The target is an acylphosphatase, with this sequence: MSLRAVEYEVHGIVQGVWFRAHTQDKARQLGVVGWVMNTSQGTVKGEVQGRDAAVEEMKDWLATKGSPHSVIERCEFRNERELEALEYSSFSTKRR

The binder is an antibody Fv, whose heavy and light chains start as: VH: QVQLVQSGAEVKKPGASVKVSCKAFGYTFTKYFIHWVRQAPGQGLEWVGWIYPNSGKTRYAQKFQGRVTMTRDTSISTAYMELSRLRSDDTAVYYCARWDDDYGDTDKDYWGQGTMVTVSS VL: DIQMTQSPSSVSASVGDRVTIACQASQSISDFGNWYQQRPGKAPQLLIYKASNLQSGVPSRFSGSGSGTDFTLTINSLQPEDFATYYCQQLYSRSLTFGGGTKLEIK

Computed backbone of the complex, before any changes:
């Protein structure tokens, strides 16, 4: 079982819809770590790390579901890589 | 600073429509959701729906689907809620609100003063 | 829709008392619950967000707890200005539902 990391950015109506809080909740359910924050451009970005299957489920959720009131137009993934060890201890919501 | 000012009280007959306005001051109107909540006399709070002024996208509570229309005019920073086919149980105070919508970027909710809509024969 | 059931519907208490108001969701909402205070003749105001976080400017005598289906609002050392109606709200589903309210009477 390899560990993976991926960076993401979600576009659409994704701020003002509790997206960061729901992302953290989903991450806890899947057992992944990383972070999520709002950008000044109106998007949501972050990083996800965990086992292959969990990261794939998280990517799917970020790209197709999101928080209940969000409208996802697209989701970009960058810098997908294998890890020797997780770089975070939890999944955090960044406020700024 | 941030303020939401609503139109005045309305008295309507059953079957009519009402359109309540909510003018926003002191912030960038297009960047924040406007929620509509109503409260019948002596009763609790009931979410009607929201509009995102940037796009005009809306979402309505199921109970109001087909009877409510929310719109906005970004040139005058004003949101509107129109409720059609009025019934006596639509009598309520209707509030617009800008909520703390992401637990971090605003730390305060703002509510309009409310608009009493009375539906009577 | 996720239904939010508050109890009690009203409570009478004295200044200085500790009051606990309960809210139950019809299914799990994780910690996605808010509490609002509405004073007579006024619009509601956010008091507690995400189950347990105090909104800015809210006195420390207020606290919230819970996750899943069971949530509580506690007021320690009740003050006269706490006379109001309190509502829980869920943010977990596409329909943002409020509890029926709890009227707190100071007596």
């Amino acid at each position: 079982m390899s560990l993976r990391a991926v960076e993401y950015e979600v576009h659409g109506i994704v701020q003002g819809v509790w997206f960061r809080a729901h992302t953290q909740d989903k991450a806890r359910q899947l057992g992944v770590v990383g972070w999520v924050m709002n950008t000044s451009q109106g998007t949501v970005k972050g990083e996800v790390q965990g086992r292959d299957a969990a990261v794939e489920e998280m990517k799917d959720w970020l790209a197709t579901k999101g928080s209940p009131h969000s409208v996802i137009e697209r989701c970009e993934f960058r810098n997908e890589r294998e890890l020797e060890a997780l770089e975070y201890s939890s999944f955090s919501t960044k406020r700024r | 600073q941030v303020q939401l000012v609503q139109s005045g009280a309305e008295v309507k007959k059953p079957g009519a429509s009402v359109k309540v306005s909510c003018k926003a001051f002191g912030y960038t109107f297009t960047k924040y959701f406007i929620h509509w909540v109503r409260q019948a006399p002596g009763q609790g709070l009931e979410w009607v729906g929201w509009i995102y002024p940037n796009s005009g996208k809306t979402r309505y509570a199921q109970k109001f689907q087909g009877r409510v229309t929310m719109t906005r005019d970004t040139s005058i920073s004003t949101a509107y809620m129109e409720l059609s086919r009025l019934r006596s149980d639509d009598t309520a105070v209707y509030y617009c609100a800008r909520w703390d919508d992401d637990y971090g970027d605003t730390d305060k909710d703002y509510w309009g003063q409310g608009t009493m809509v009375t539906v009577s024969s | 829709d996720i239904q939010m059931t508050q109890s009690p519907s009203s409570v009478s208490a004295s200044v200085g008392d500790r009051v606990t108001i309960a809210c139950q969701a019809s299914q799990s909402i994780s910690d996605f619950g808010n509490w609002y205070q509405q004073r007579p003749g006024k619009a509601p105001q956010l008091l507690i967000y995400k189950a347990s976080n105090l909104q800015s400017g809210v006195p420390s005598r207020f606290s919230g707890s819970g996750s899943g289906t069971d949530f509580t609002l506690t007021i320690n050392s009740l003050q006269p200005e706490d006379f109001a109606t309190y509502y829980c709200q869920q943010l977990y589903s596409r329909s943002l539902t409020f509890g029926g309210g709890t009227k707190l009477e100071i007596k």

The site on the target combines a loop running from Ile13 to Trp18, the following helix with Arg20, Ala21, His22 and Asp25, and a second loop carrying Pro68 and His69. Heavy CDR3 lies along the first loop and the start of the helix, light CDR1 meets the helix further along, and heavy CDR2 and light CDR3 flank target His69. Residues are numbered sequentially along each chain, not by an antibody scheme. Every structure and effect on binding here is a computed prediction, not a measurement.

Say we engineer light Leu96Val into the binder. Is the prediction a gain, a loss, or no real change in binding?

No real change. This CDR3 leucine rests against target Trp18 and His69, whereas the shorter valine only grazes His69. A new backbone hydrogen bond from heavy Asp100 to target Trp18 may help offset the lost packing. The starting design remains the running best.

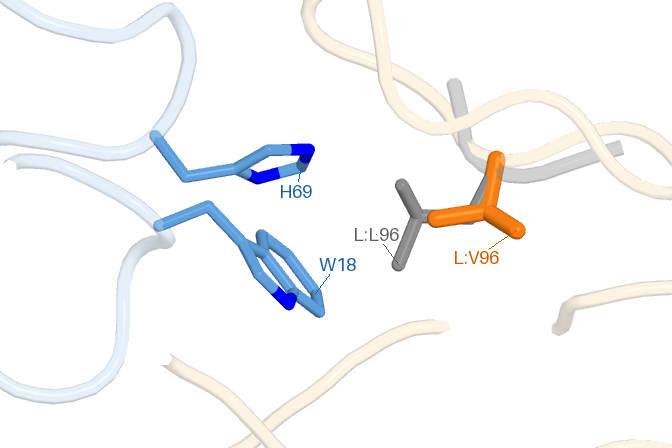
Light Leu96Val is shown with the old side chain in gray, the new one in orange, and target Trp18 and His69 in blue. Each close-up shows one of several predicted models, with close polar atoms joined by dashes; the text goes by what most predictions agree on, which may be fewer bonds.

How should the heavy Asp100Ile candidate rank against the running best in predicted binding?

Above it, so the edit is carried forward. Both side chains at this CDR3 position only brush target Trp18, but the neighbours rearrange. Heavy Asp101 gains a salt bridge to target Arg20 and side-chain hydrogen bonds to the backbone of target Gly16 and Trp18, while it and heavy Asp102 give up some other hydrogen bonds. Removing a charge from a run of aspartates may let the loop settle more favorably.

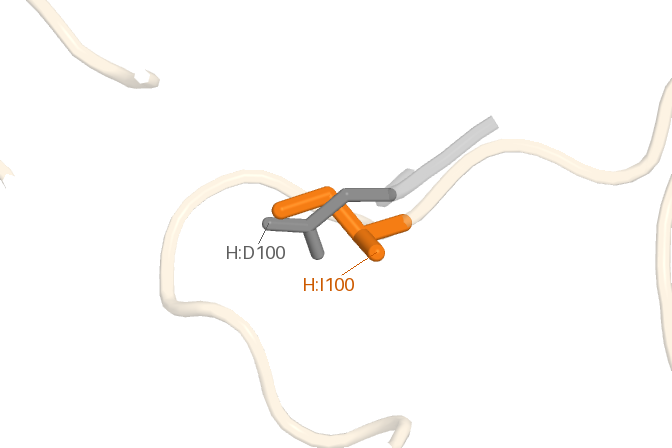
Heavy Asp100Ile is shown with no target residue close enough to draw.

Can you tell whether heavy Asp105Ile with light Arg94Thr improves or worsens modelled binding?

The pair worsens it. Heavy Asp105, in CDR3, forms a salt bridge with target Arg20 and a hydrogen bond with target Asn38, and isoleucine can supply neither. Light Thr94, also in a CDR3, keeps the backbone bond to target His69 and adds packing against Pro68. The lost aspartate is a plausible cause, though the edits are not tested separately.

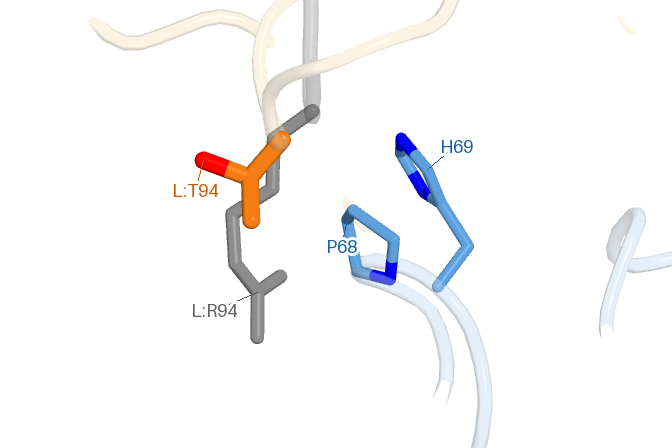
Light Arg94Thr is shown beside target Pro68 and His69.

Is heavy Arg59Ser with light Leu96Met a predicted upgrade over the running best?

Yes, it's an upgrade, and both edits are kept. In heavy CDR2, Arg59 bonds to the backbone of target Pro68 and leans on His69, while serine hydrogen-bonds directly to that histidine. Light Met96 packs against the same histidine, which the leucine by now scarcely reaches. A small polar group and a flexible hydrophobic one may fit the ring better, but neither can take the credit alone.

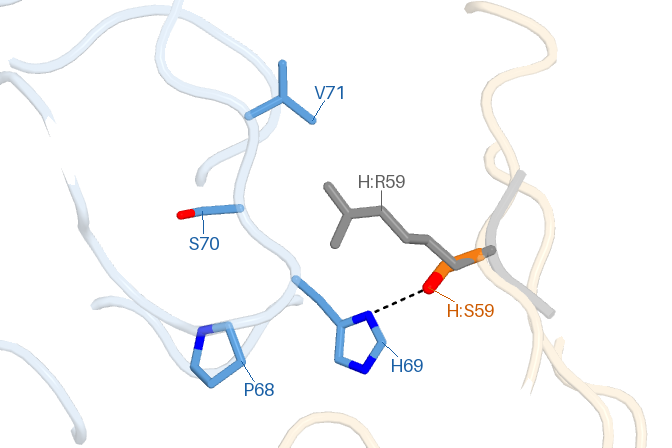
Heavy Arg59Ser is shown with target Pro68, His69, Ser70 and Val71.

Suppose we introduce light Ser30Asn and light Leu91Ile. Should we expect a gain, a loss, or no real change?

A large loss. Light Asn30, in CDR1, still bonds to target Asp25, and light Ile91, in CDR3, still meets target Trp18, so the direct contacts explain little. Elsewhere, light Phe32 leaves target Trp18, light Tyr92 loses its backbone bond to target His22, and heavy Ser59 releases target His69. The damage may be indirect.

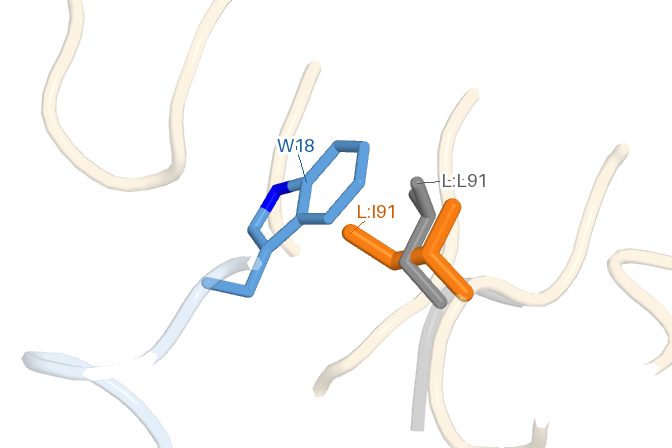
Light Leu91Ile is shown next to target Trp18.

Where should a candidate with heavy Asp105Ser and light Leu91Phe rank in computed binding?

Far below the running best. Serine gives up the salt bridge to target Arg20 and finds no lasting contact. The new phenylalanine still lies against target Trp18, but light Phe32 and Tyr92 again lose their contacts with target Trp18 and His22, respectively. That repetition suggests leucine's shape matters at light position 91, although both candidates carry a second edit.

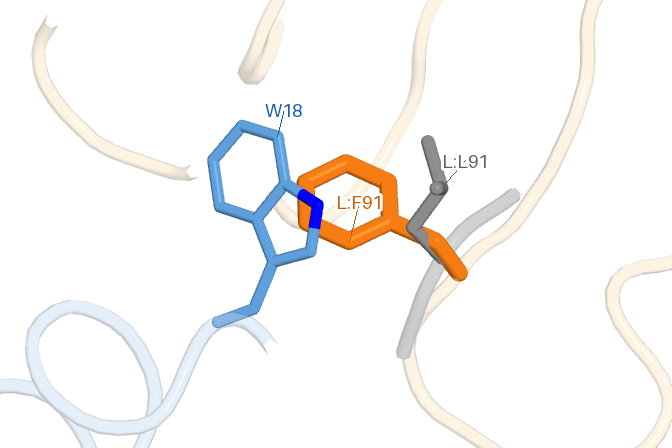
Light Leu91Phe is shown next to target Trp18.

Does heavy Asp102Glu with light Arg94Glu improve or worsen predicted binding?

It worsens it, and the contacts do not show why. Heavy Glu102 keeps the aspartate's packing, hydrogen bonds and salt bridge to target Arg20. Light Glu94 keeps its hold on target His69 and adds Pro68. Either the longer acid in heavy CDR3 or the reversed charge in light CDR3 could carry a cost.

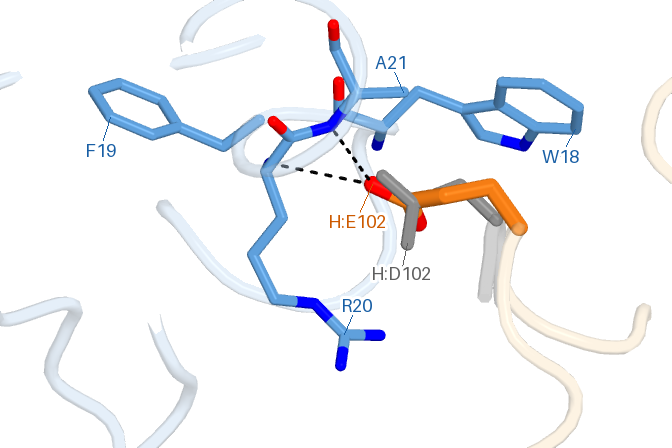
Heavy Asp102Glu is shown with target Trp18, Phe19, Arg20 and Ala21.

Is heavy Phe33Leu an upgrade for modelled binding?

Yes, and it joins the running best. The CDR1 phenylalanine presses against target Ile13, Gly16 and Val17, which leucine touches only lightly. Meanwhile, heavy Trp50 gains packing against target Ile13. The smaller side chain may leave room for its neighbour to close in, so less contact at one position need not mean a poorer interface.

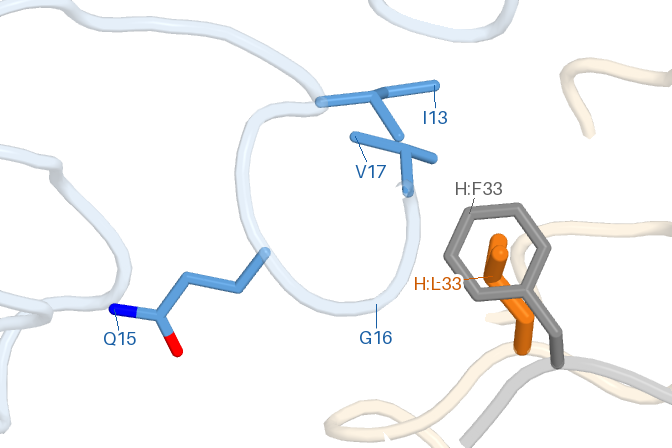
Heavy Phe33Leu is shown with target Ile13, Gln15, Gly16 and Val17.

Say we build in heavy Asp101Thr and light Gly33Ile. Gain, loss, or no real change in predicted binding?

A large loss. Heavy Asp101 bonds to the backbone of target Gly16, Val17 and Trp18 and pairs with Arg20. Uncharged threonine retains only the packing against target Gly16. Light position 33, in CDR1, has no stable target contact before or after. The missing carboxylate is the likely problem, though bulk in place of glycine could also disturb the binder.

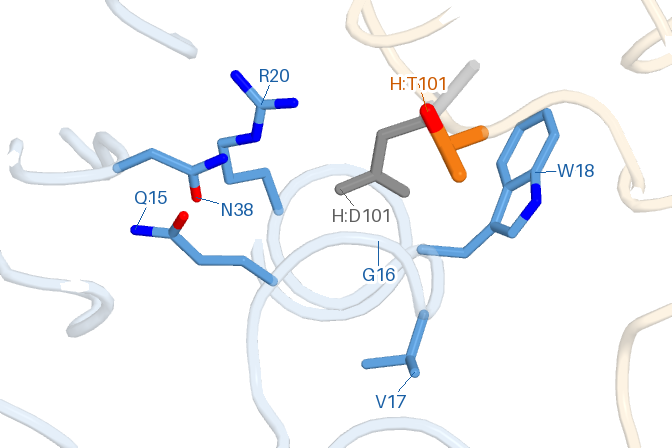
Heavy Asp101Thr is shown with target Gln15 through Trp18, Arg20 and Asn38.

How should heavy Trp50Ser rank against the running best in expected binding?

Below it. This CDR2 tryptophan spans target Ile13 and His69 and hydrogen-bonds to the histidine, which serine only grazes. Heavy Lys57 also loses target Ile13, and heavy Ser59 loses its bond to target His69. The broad ring seems to support contacts with both target loops.

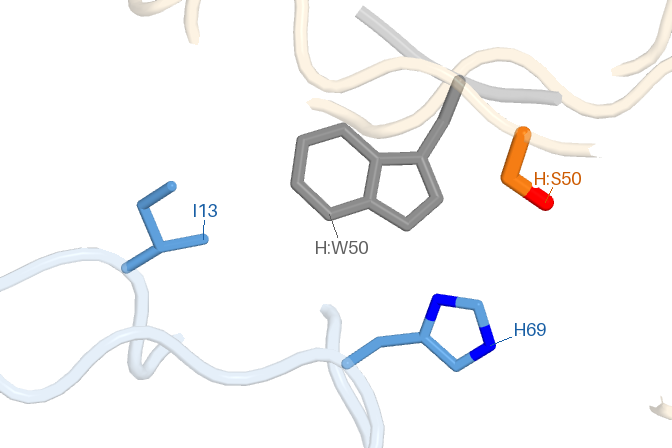
Heavy Trp50Ser is shown with target Ile13 and His69.

Can you tell whether heavy Asp102Val improves or worsens computed binding?

It worsens it greatly. Valine preserves the packing against target Trp18 and Ala21, and its backbone bonds to target Arg20. Its side chain, however, cannot replace the salt bridge to that arginine or the hydrogen bonds to the backbone of target Arg20 and Ala21. Heavy Tyr103 and Asp105 lose polar contacts too. Exposed backbone amides at the start of a helix generally welcome a negative charge, which probably explains why packing is not enough.

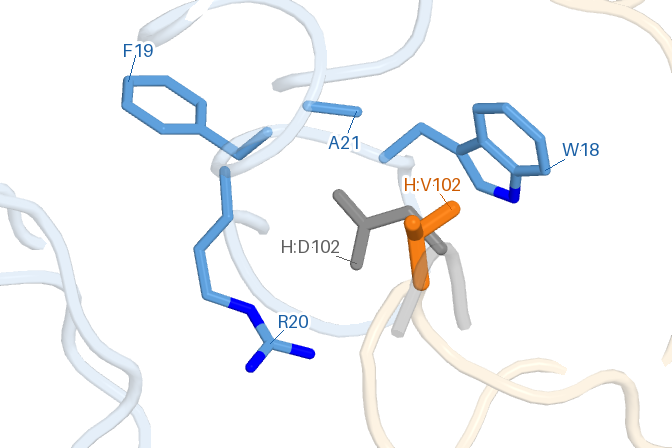
Heavy Asp102Val is shown with target Trp18, Phe19, Arg20 and Ala21.

Is light Tyr92Arg a predicted upgrade over the running best?

No, it's a sideways move, and it is not kept. This CDR3 position retains its backbone bond to target His22, and arginine adds a salt bridge to target Asp25. Light Ser30 loses its hydrogen bond to that same aspartate, so one interaction may simply replace another.

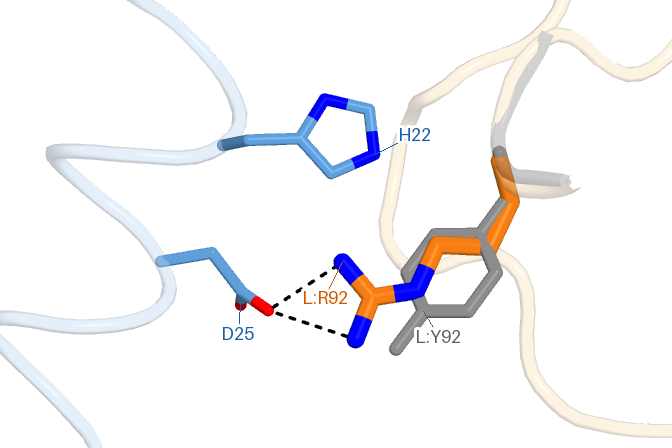
Light Tyr92Arg is shown beside target His22 and Asp25.

Suppose we make light Tyr92Val instead. Is the modelled result a gain, a loss, or no real change?

A loss. Valine merely brushes target Pro68, and the backbone bond to target His22 disappears, as do the bonds from light Ser30 to target Asp25 and heavy Ser59 to target His69. Unlike tyrosine and arginine, valine branches right beside the backbone, which may shift the loop.

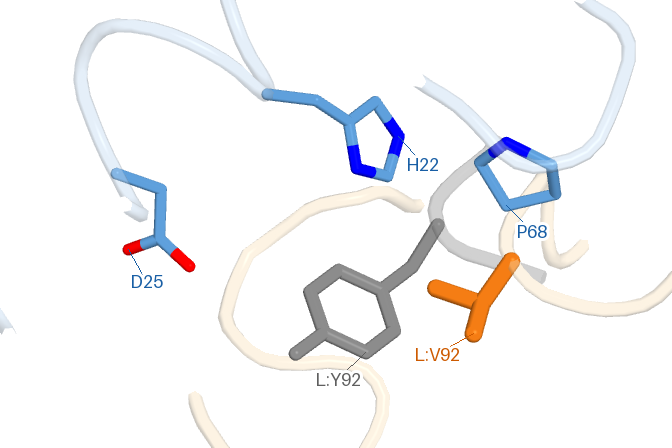
Light Tyr92Val is shown with target His22, Asp25 and Pro68.

Where should heavy Asp101Glu rank in predicted binding?

Far below the running best. The charge is unchanged, yet the bonds to the backbone of target Gly16, Val17 and Trp18 vanish along with the salt bridge to Arg20. Glutamate only skims target Trp18, Arg20 and Asn38. An extra methylene apparently puts the carboxylate out of register with the loop.

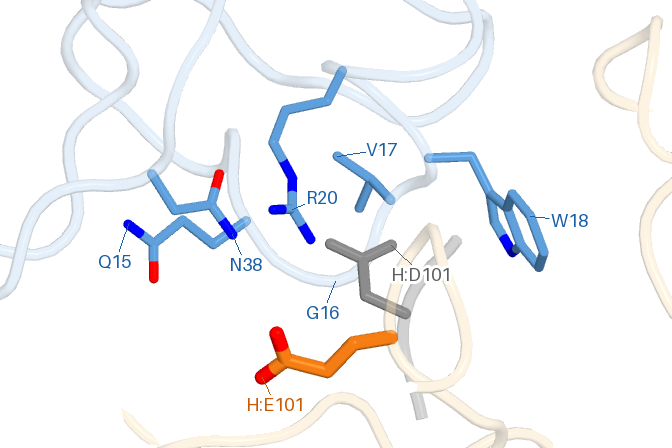
Heavy Asp101Glu is shown with target Gln15 through Trp18, Arg20 and Asn38.

Is heavy Asp101Tyr expected to improve or worsen binding?

To worsen it, by a wide margin. Tyrosine trades the aspartate's polar network for packing and a backbone bond with target Trp18. Heavy Asp102 picks up the backbone of target Gly16 but abandons that of Arg20 and Ala21, as though drawn toward the vacated site at the expense of its own.

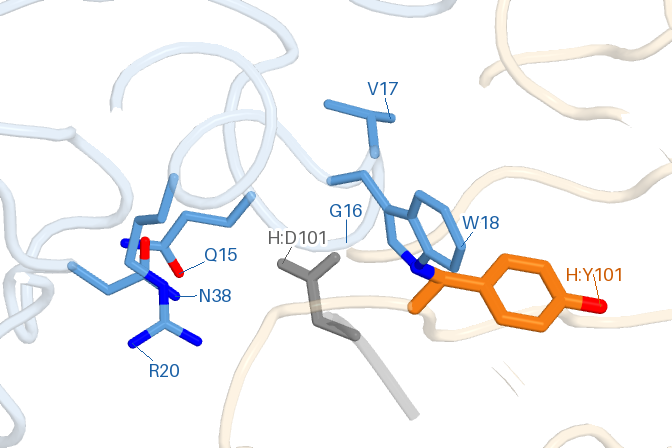
Heavy Asp101Tyr is shown with target Gln15 through Trp18, Arg20 and Asn38.

Is light Phe32Asp an upgrade for computed binding?

No, it's a steep downgrade. The CDR1 phenylalanine covers target Trp18, Ala21, His22 and Asp25, and aspartate keeps only Trp18. The cost probably comes from uncovering the helix face, perhaps compounded by placing a negative charge near target Asp25.

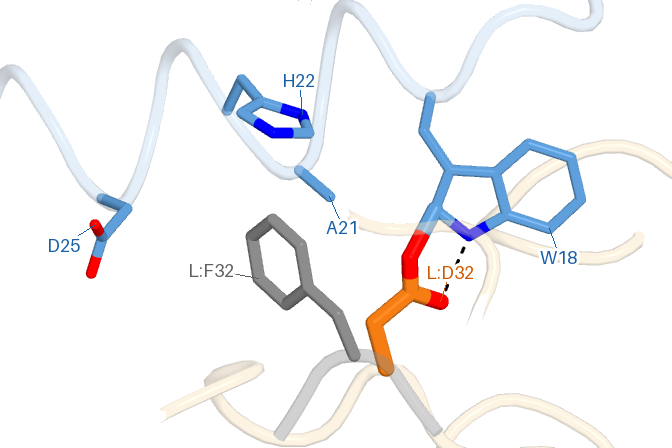
Light Phe32Asp is shown with target Trp18, Ala21, His22 and Asp25.

Say we engineer in heavy Asp101Trp. Gain, loss, or no real change in modelled binding?

A large loss. Tryptophan lies against target Trp18 and His69, and its backbone bonds to that of target Gly16, Val17 and Trp18. But the salt bridge to target Arg20 is gone, and heavy CDR2 loses contacts with target Ile13 and His69. Added bulk appears to be no substitute for a well-placed carboxylate.

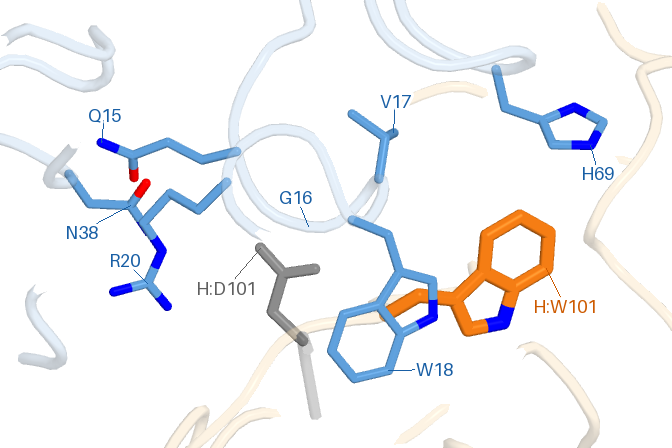
Heavy Asp101Trp is shown with target Gln15 through Trp18, Arg20, Asn38 and His69.

How should heavy Ser55Leu with light Ser30Tyr rank in predicted binding?

Below the running best. Heavy position 55, in CDR2, stays at the fringe, with leucine grazing target Glu73 as well as Ile13. Light Tyr30 exchanges serine's hydrogen bond to target Asp25 for packing there and a bond to target Gln29. That exchange may be unfavorable, or the leucine may be left exposed, and this candidate cannot separate the two.

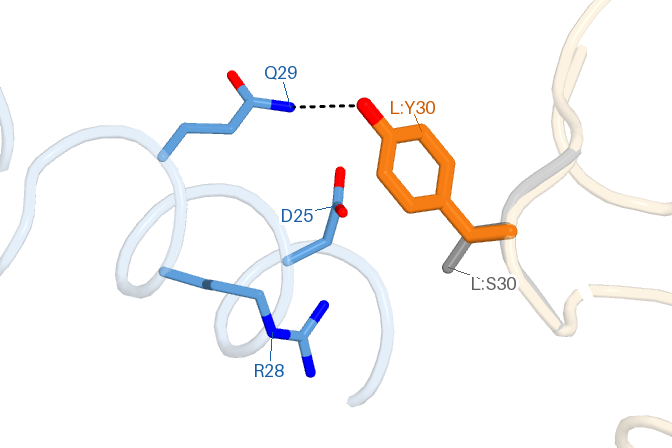
Light Ser30Tyr is shown with target Asp25, Arg28 and Gln29.

The best candidate overall carries heavy Phe33Leu, Arg59Ser and Asp100Ile together with light Leu96Met. It ranks far above the start in predicted binding, and its interface is modelled with confidence.

Its sequence is: VH: QVQLVQSGAEVKKPGASVKVSCKAFGYTFTKYLIHWVRQAPGQGLEWVGWIYPNSGKTSYAQKFQGRVTMTRDTSISTAYMELSRLRSDDTAVYYCARWIDDYGDTDKDYWGQGTMVTVSS VL: DIQMTQSPSSVSASVGDRVTIACQASQSISDFGNWYQQRPGKAPQLLIYKASNLQSGVPSRFSGSGSGTDFTLTINSLQPEDFATYYCQQLYSRSMTFGGGTKLEIK

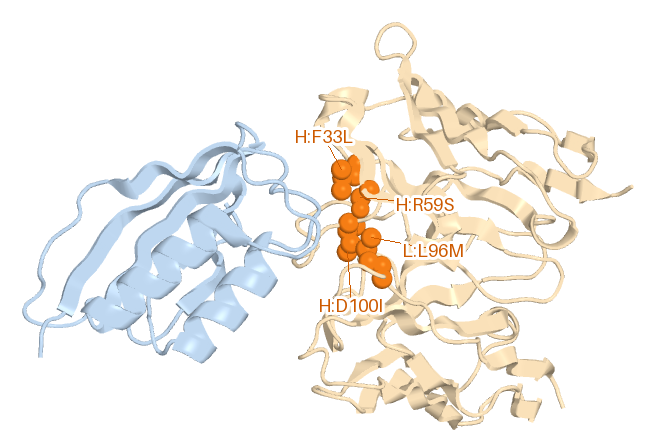
The whole final complex is shown with the target in pale blue, the binder in pale orange, and the side chains that differ from the start as orange spheres.

Against this target, the predictions favor above all a precisely placed acidic heavy CDR3. Heavy position 101 wants aspartate, which reaches the backbone of target Gly16 through Trp18 and pairs with Arg20, and glutamate, tyrosine and tryptophan all fare far worse. Heavy Asp102 suits the start of the target helix. Heavy Asp105 also pairs with target Arg20 and seems worth keeping, though that evidence comes from combined edits.

Around these charges, the predictions favor aromatic rings at light Phe32, over the helix, and heavy Trp50, between target Ile13 and His69. They prefer leucine to phenylalanine at heavy 33, isoleucine to aspartate at heavy 100, and the pairing of heavy Ser59 with light Met96 around target His69. Light 91 looks safest as leucine against target Trp18, while light 92 accepts tyrosine or arginine, both of which preserve the backbone bond to target His22. The changes to avoid are neutralizing or lengthening the contacting aspartates, replacing the rings at light 32 and heavy 50 with small polar groups, and placing valine at light 92.